# Mutating a minibinder against aspartate racemase

The target is aspartate racemase from Lactobacillales.

Target sequence: MEHFFSIIGGMGTIATESYVRLINSRVKIKCDQDYLNYILVNDAQIPDRTAYIKDHTQPDFFPALRSDVLSQAQLKPDFFVMPCNTAHYYYNELASLTDVPFLHMMRIAIHNFIDNYPNEKRLD

Starting binder sequence: MSRVEQVIFMYLFFMAEALEEGDKERAKLNYNEGMKFLKKHYGMTDKQIRKAFKEIAKRLKDIEDELLSFLKELE

Here is the predicted structure of the unmutated complex.
């Protein structure tokens, strides 16, 4: 696979599958070869993101993400995408692991996040 | 699609999600993040990026006209 990107998913599994289907449904194609090339990492073992953010005595989800990003970086993807807004809590740390570009996804407006999670750290 | 075109597609995809939900503020945040990312990682100018967004928007199914209208509003 000469040109591909890596999708760091599994947060959760059904949400990841729905997201990948939405990506594919948006590509105008004439044949199957017009679809995007990607490797999907569906890592269902990643600990709960919100649980750790609210209570740091819960399992930290960073080590699993770090492992997935480092292993995928060895395959030299063109870029990373991570379809989980809450996991962007660690965006800077994950993006710094590799020279492979890591897309920053802005799915939730900052003021909307504050209204829904008033006692949480603001996501950048 | 090339490497750069796939990145552009993904940011247009993020904008399209926001526009379908009626959230123009989030669409603009993704536009600005895409501009920042493409300048940083690919050395593109504002003019090159705006042109590329319009060209790749034509490759998104069922959202082309809304995307092009939104991009024109930001010019």
């Amino acid at each position: 696979m000469e040109h591909f990107f890596s999708i760091i998913g599994g947060m959760g599994t059904i949400a990841t599958e729905s997201y990948v289907r939405l990506i594919n449904s948006r590509v105008k194609i004439k044949c199957d070869q017009d679809y995007l090339n990607y490797i999907l990492v569906n890592d269902a073992q990643i600990p709960d993101r919100t649980a750790y953010i609210k209570d740091h005595t819960q399992p930290d989800f960073f080590p699993a993400l770090r492992s997935d990003v480092l292993s995928q970086a060895q395959l030299k993807p063109d870029f990373f995408v991570m379809p989980c807004n809450t996991a962007h809590y660690y965006y800077n740390e994950l993006a710094s692991l590799t020279d492979v570009p890591f897309l920053h996804m802005m799915r939730i407006a900052i003021h909307n996040f504050i209204d829904n999670y008033p006692n949480e750290k603001r996501l950048d | 699609m090339s490497r750069v075109e796939q990145v552009i597609f993904m940011y247009l995809f993020f904008m399209a999600e926001a526009l379908e939900e009626g959230d123009k503020e989030r669409a603009k945040l993704n536009y600005n993040e895409g501009m920042k990312f493409l300048k940083k990682h690919y050395g593109m100018t504002d003019k090159q990026i705006r042109k590329a967004f319009k060209e790749i928007a034509k490759r998104l199914k069922d959202i082309e006209d809304e995307l092009l209208s939104f991009l024109k509003e930001l010019e």

All structures and binding changes here are computed predictions, not laboratory measurements.

## Candidate 1: F13W, E17K, D62Y

In the modelled complex, the F13W/E17K/D62Y variant binds less favorably than the starting sequence, which remains the working design. Trp13 keeps the contacts of Phe13 and adds a hydrogen bond to the backbone of target Leu22, while Tyr62 stays peripheral. Lys17 gives up the salt bridge to target Arg107, making this charge reversal a plausible cause.

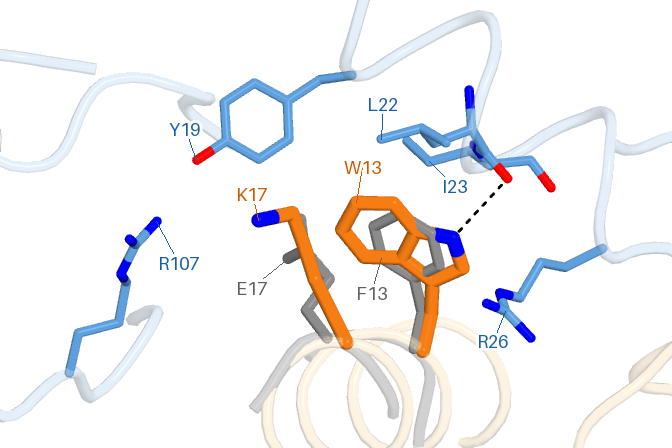
F13W and E17K near target Tyr19, Leu22 and Arg107, with old side chains gray, new ones orange and target residues blue. The close-ups each come from a single predicted structure, whose polar contacts are dashed; a bond that most other predictions lack is treated as absent in the text.

## Candidate 2: R26Y, E64F

With R26Y and E64F, predicted binding gets worse. Binder Tyr26 still lies against target Met106 and Ile108 and hydrogen-bonds to the Met106 backbone, but leaves Arg107. Phe64 forfeits the salt bridge to target Lys28 and finds no steady partner. Binder Lys58 also loses its hydrogen bond to Lys28, so a weaker hold there may contribute.

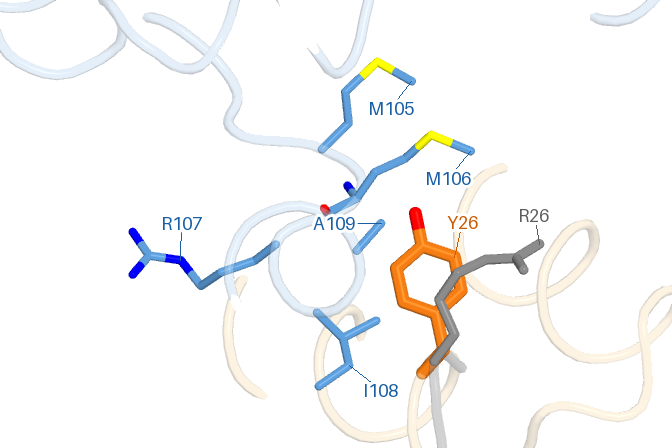
R26Y beside target Met106, Arg107 and Ile108.

## Candidate 3: R3E, F14L, K61Y, E64R

Per the model, binding after R3E, F14L, K61Y and E64R moves downward. Two mutations bring like charges together: Glu3 approaches target Asp78, and Arg64 approaches target Lys28. Leu14 loses target Leu103, and Tyr61 shifts its packing from target Arg26 to Val27 and Lys28. Repulsion is a reasonable explanation, although no mutation is isolated.

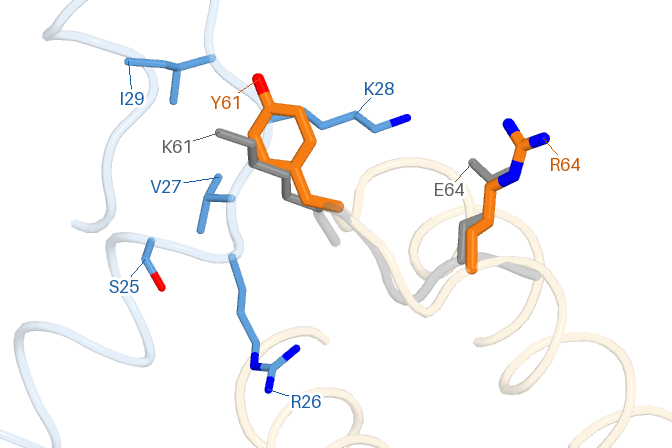
K61Y and E64R near target Arg26, Val27 and Lys28.

## Candidate 4: H41N, L60F, K61P

The complex with the H41N/L60F/K61P variant is predicted to be looser than with the working design. Phe60 settles against target Arg26, while Asn41 only grazes target Pro101. Proline lacks an amide hydrogen and restricts the backbone, which may explain why position 61 loses its hydrogen bonds to target Arg26. The nearby salt bridge from Glu64 to target Lys28 also disappears.

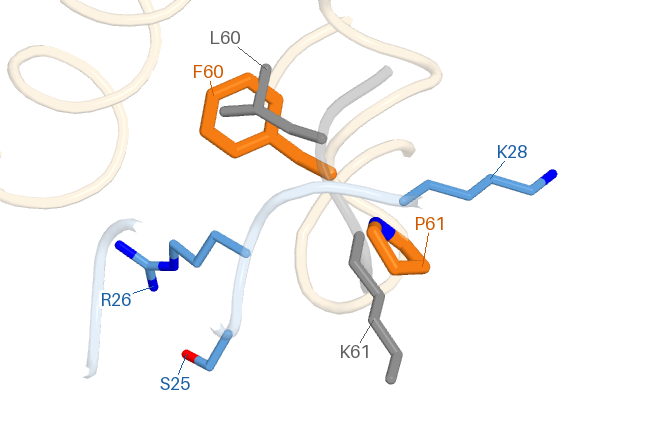
K61P and L60F beside target Ser25, Arg26 and Lys28.

## Candidate 5: N32F, K61Q

The sequence containing N32F and K61Q is predicted to bind more tightly and becomes the working design. Gln61 preserves the backbone hydrogen bonds with target Arg26 and adds contact with Lys28. Removing a positive charge beside these basic residues may help. Position 32 has no steady target contact before or after, though an indirect effect is possible. Binder Phe14 now also reaches target Val81.

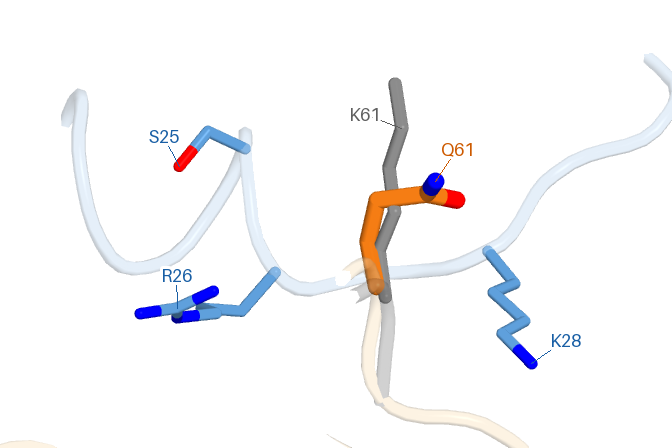
K61Q beside target Ser25, Arg26 and Lys28.

## Candidate 6: Q6W, F14M, H41Y, R59W

In the computed complex, the Q6W/F14M/H41Y/R59W variant binds about as favorably as the working design, which stays in place. Trp6 extends beyond target Leu36 and Phe79 to His3, Phe4, Phe5 and Asn37. Met14, however, loses target Val81 and Leu103, while positions 41 and 59 keep their contacts. The gain and loss in packing may cancel.

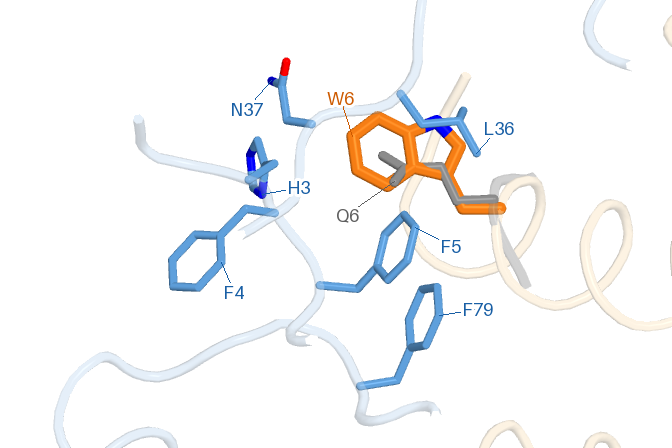
Q6W among target His3, Phe4, Phe5, Leu36, Asn37 and Phe79.

## Candidate 7: M1F, L29E, N30D, L60V

When it comes to M1F, L29E, N30D and L60V, predicted binding stays about where it was, and none is kept. Phe1 rests on target Val27 and Leu36, and Val60 meets target Arg26. Glu29 and Asp30 both let go of target Met106, a nonpolar side chain ill suited to carboxylates. Contacts gained in one region may offset those lost in the other.

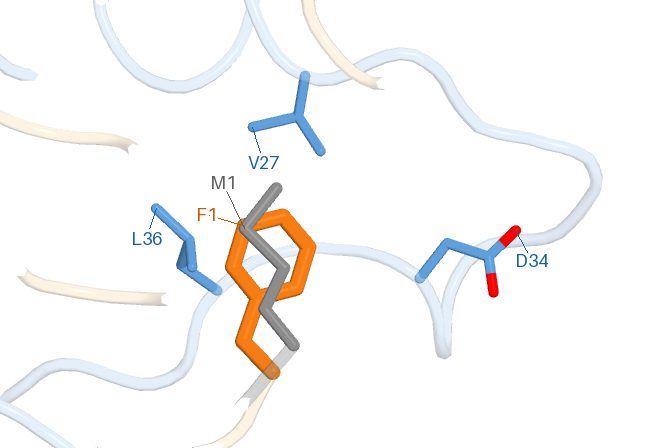
M1F near target Val27, Asp34 and Leu36.

## Candidate 8: R3W, E17D, F37M, I63E

After R3W, E17D, F37M and I63E, modelled binding declines. Trp3 adds contact with target His3, and Glu63 forms a salt bridge with target Arg26. The shorter Asp17 still pairs with target Arg107 but loses Tyr19, which Glu17 reaches in the working design. Met37 keeps target Pro101 but loses Phe102 and Leu103, and binder Phe14 slips off Val81 and Leu103. Together these losses may outweigh the gains.

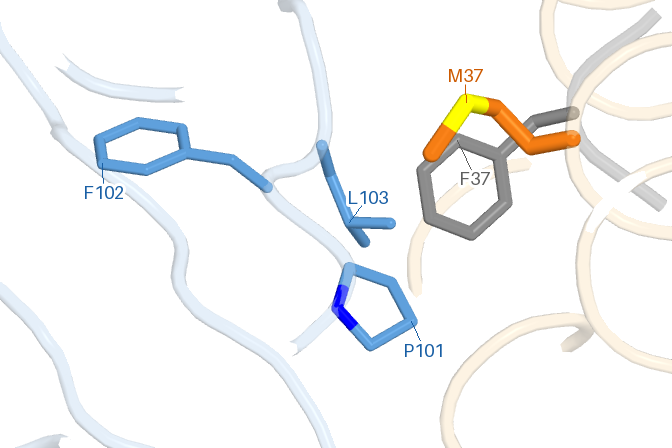
F37M beside target Pro101, Phe102 and Leu103.

## Candidate 9: F9Y, F13E, F37D

The F9Y/F13E/F37D variant is expected to form a weaker complex than the working design. Tyr9 hydrogen-bonds to the target backbone at Ile23 and Val27, and Glu13 pairs with target Arg26 while losing Tyr19. Asp37 all but leaves the target's Pro101–Leu103 stretch. Placing carboxylates against these largely nonpolar surfaces probably costs more than the new polar bonds return.

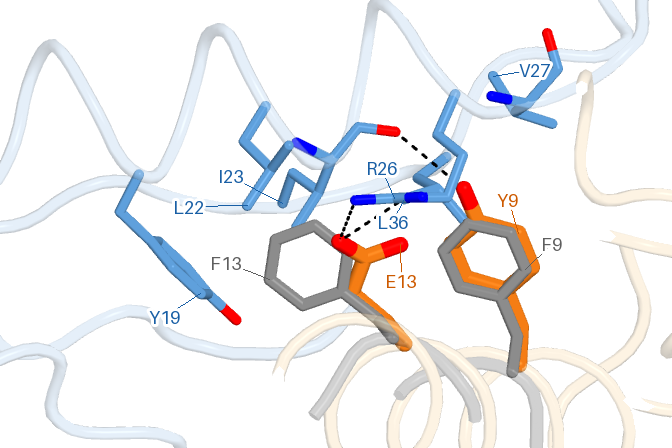
F9Y and F13E near target Tyr19, Ile23, Arg26 and Val27.

## Candidate 10: R3Y, L29M, F37I

The sequence carrying R3Y, L29M and F37I binds with roughly unchanged predicted tightness and is not adopted. Tyr3 stays on target Asp78, and Met29 on target Met106 and Ala109. Ile37 makes only glancing contact, but binder Tyr42 moves onto target Pro101. Phe37 thus appears replaceable, at least by a hydrophobic residue in this combination.

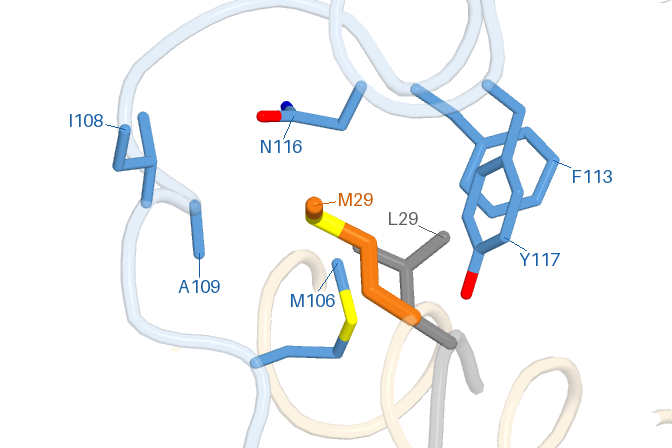
L29M near target Met106, Ile108 and Ala109.

## Candidate 11: V7A, F14W, L60F

In the modelled complex, the V7A/F14W/L60F variant binds more favorably, and all three mutations join the working design. Trp14 retains target Val81, Leu103 and Met105 and adds a hydrogen bond to Tyr19. Its indole offers both a broad nonpolar face and a hydrogen-bond donor, which seems to suit this site. Ala7 keeps target Phe79 but withdraws from Leu103, possibly making room. Phe60 lies against target Arg26, which Leu60 only brushed. The credit cannot be divided among them.

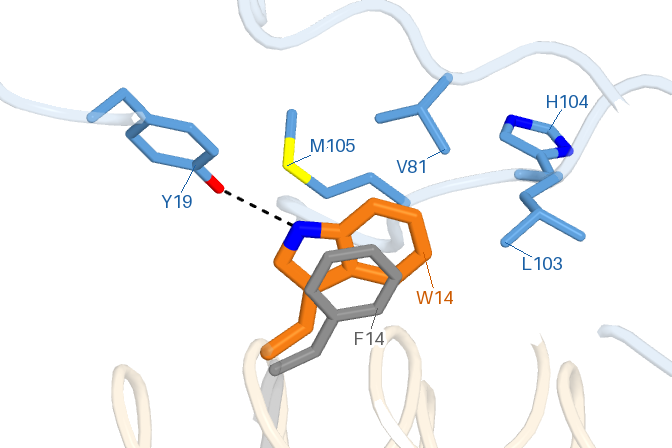
F14W among target Tyr19, Val81, Leu103 and Met105.

## Candidate 12: L29V, K36P

With L29V and K36P, computed binding gets worse. Val29 loses target Met106, although a similar loss is tolerated in candidate 7. Position 36 has no steady target contact, but proline there could distort the binder's second helix. Such an indirect effect might also explain why binder Tyr11 loses its hydrogen bond to the backbone of target His104.

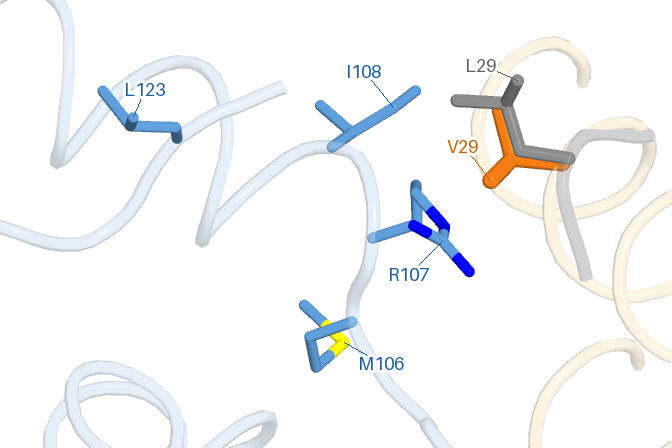
L29V near target Met106, Arg107 and Ile108.

## Candidate 13: E20Q, E25Q, E33K, E64K

Per the model, E20Q, E25Q, E33K and E64K move binding downward. Gln20 reduces the salt bridge with target Arg26 to a hydrogen bond, Lys64 abandons target Lys28, and Lys33 keeps target Met106 but loses His104. Position 25 stays off the interface. The binder becomes considerably more positive, which probably suits the target's basic residues poorly.

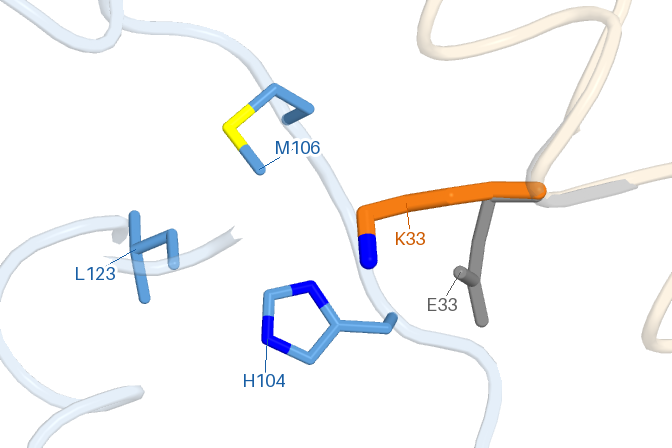
E33K beside target His104 and Met106.

## Candidate 14: I8T, M10L, H41N, D46E

The complex with the I8T/M10L/H41N/D46E variant is predicted to be tighter, so this becomes the working design. Leu10 keeps target Phe5, Ile23 and Leu103 and exchanges Val81 for Phe79; its branched shape may fit this hydrophobic cluster better. Asn41 stays on target Pro101, while neighboring Tyr42 gains a hydrogen bond to the backbone of target Asp78. Binder Arg26 gains another to the backbone of target Arg107. Thr8 and Glu46 make no steady target contact, and no mutation's share is isolated.

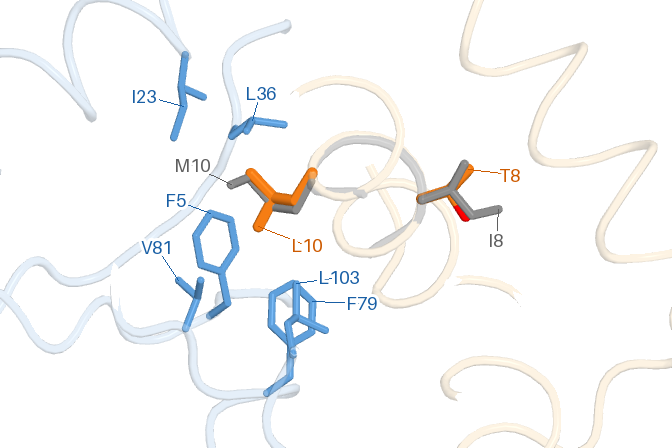
M10L and I8T, with target Phe5, Ile23, Phe79, Val81 and Leu103.

## Candidate 15: F60E, Q61Y

The sequence containing F60E and Q61Y is predicted to bind far more loosely. The loop appears to slip along the target: backbone pairing with target Arg26 passes from position 61 to Asp62, and Glu60 bonds to the backbone of target Lys28 instead of lying against Arg26. Farther away, binder Leu29 loses target Met106, and Tyr42 loses its bond to target Asp78. This wider rearrangement may account for the large drop.

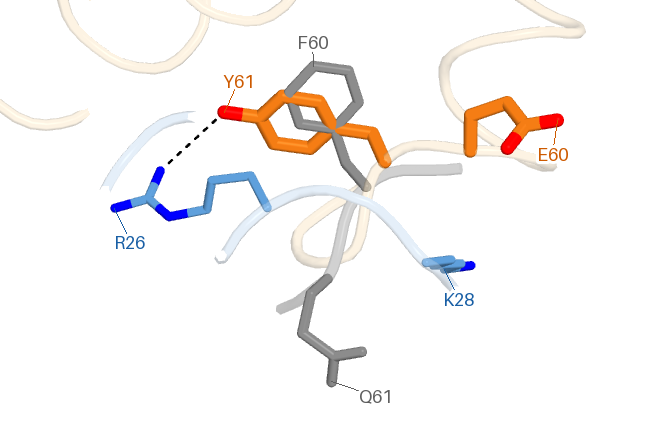
Q61Y and F60E near target Arg26 and Lys28, with the old binder laid onto the new pose.

## Candidate 16: M1K, N30D

In the computed complex, the M1K/N30D variant binds about as favorably as the working design and is set aside. Lys1 keeps target Leu36 and adds hydrogen bonds to the backbone of Gln33, Asp34 and Tyr35. Asp30, lacking asparagine's amide donor, loses the bond to the backbone of target Met106. The two effects may balance.

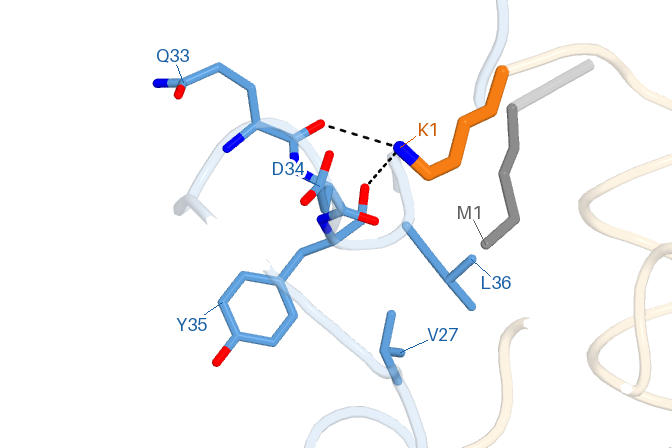
M1K beside target Gln33, Asp34, Tyr35 and Leu36.

## Candidate 17: R3I, E20Q

For R3I and E20Q, predicted binding gets worse. Ile3 still touches target Asp78 but offers it no complementary charge. Gln20 again replaces the salt bridge to target Arg26 with a hydrogen bond. Both candidates carrying E20Q fall behind, suggesting that this charge matters, although it is never tested alone.

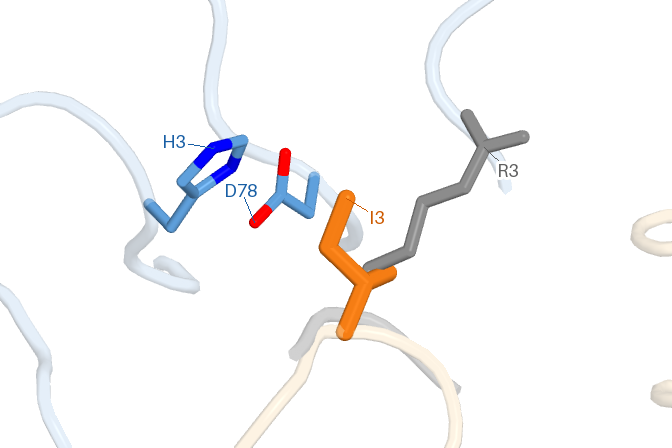
R3I near target His3 and Asp78.

## The resulting design

The best design overall is candidate 14, which carries V7A, I8T, M10L, F14W, N32F, H41N, D46E, L60F and K61Q. Its predicted binding is far better than that of the starting sequence, and its interface is modelled with confidence.

Final sequence: MSRVEQATFLYLFWMAEALEEGDKERAKLNYFEGMKFLKKNYGMTEKQIRKAFKEIAKRFQDIEDELLSFLKELE

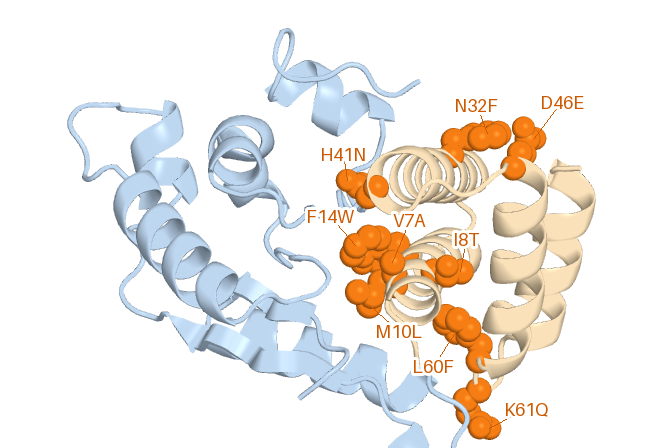
The whole final complex, with the target pale blue, the binder pale orange and side chains that differ from the start as orange spheres.

## What this target wants from a binder

The predictions favor a hydrophobic face on the first helix. Binder Phe9 covers target Val27 and Leu36, Phe13 covers Tyr19, Leu22 and Ile23, and Leu10 sits among Phe5, Ile23, Phe79 and Leu103. The favored combination pairs a small Ala7 with Trp14, a large aromatic that also hydrogen-bonds to target Tyr19. On the second helix, Leu29, Asn30 and Phe37 contact the target between Pro101 and Ile110, and each tolerates some substitution alongside other changes.

Around target Arg26 and Lys28, the predictions favor acidic residues at binder positions 20 and 64, a hydrophobic residue at 60, and a neutral Gln61 whose backbone pairs with the target's. Binder Glu17 also seems worth keeping: both replacements appear in weaker candidates, although it makes no steady contact in the final model.

The predictions disfavor like charges facing each other, carboxylates in place of the aromatics at 13, 37 and 60, tyrosine at 61, and proline in the contact loop or second helix. Extra contacts at positions 1 and 6 bring no net gain when others are lost elsewhere. Because every candidate combines mutations, each of these preferences is an inference from combined effects.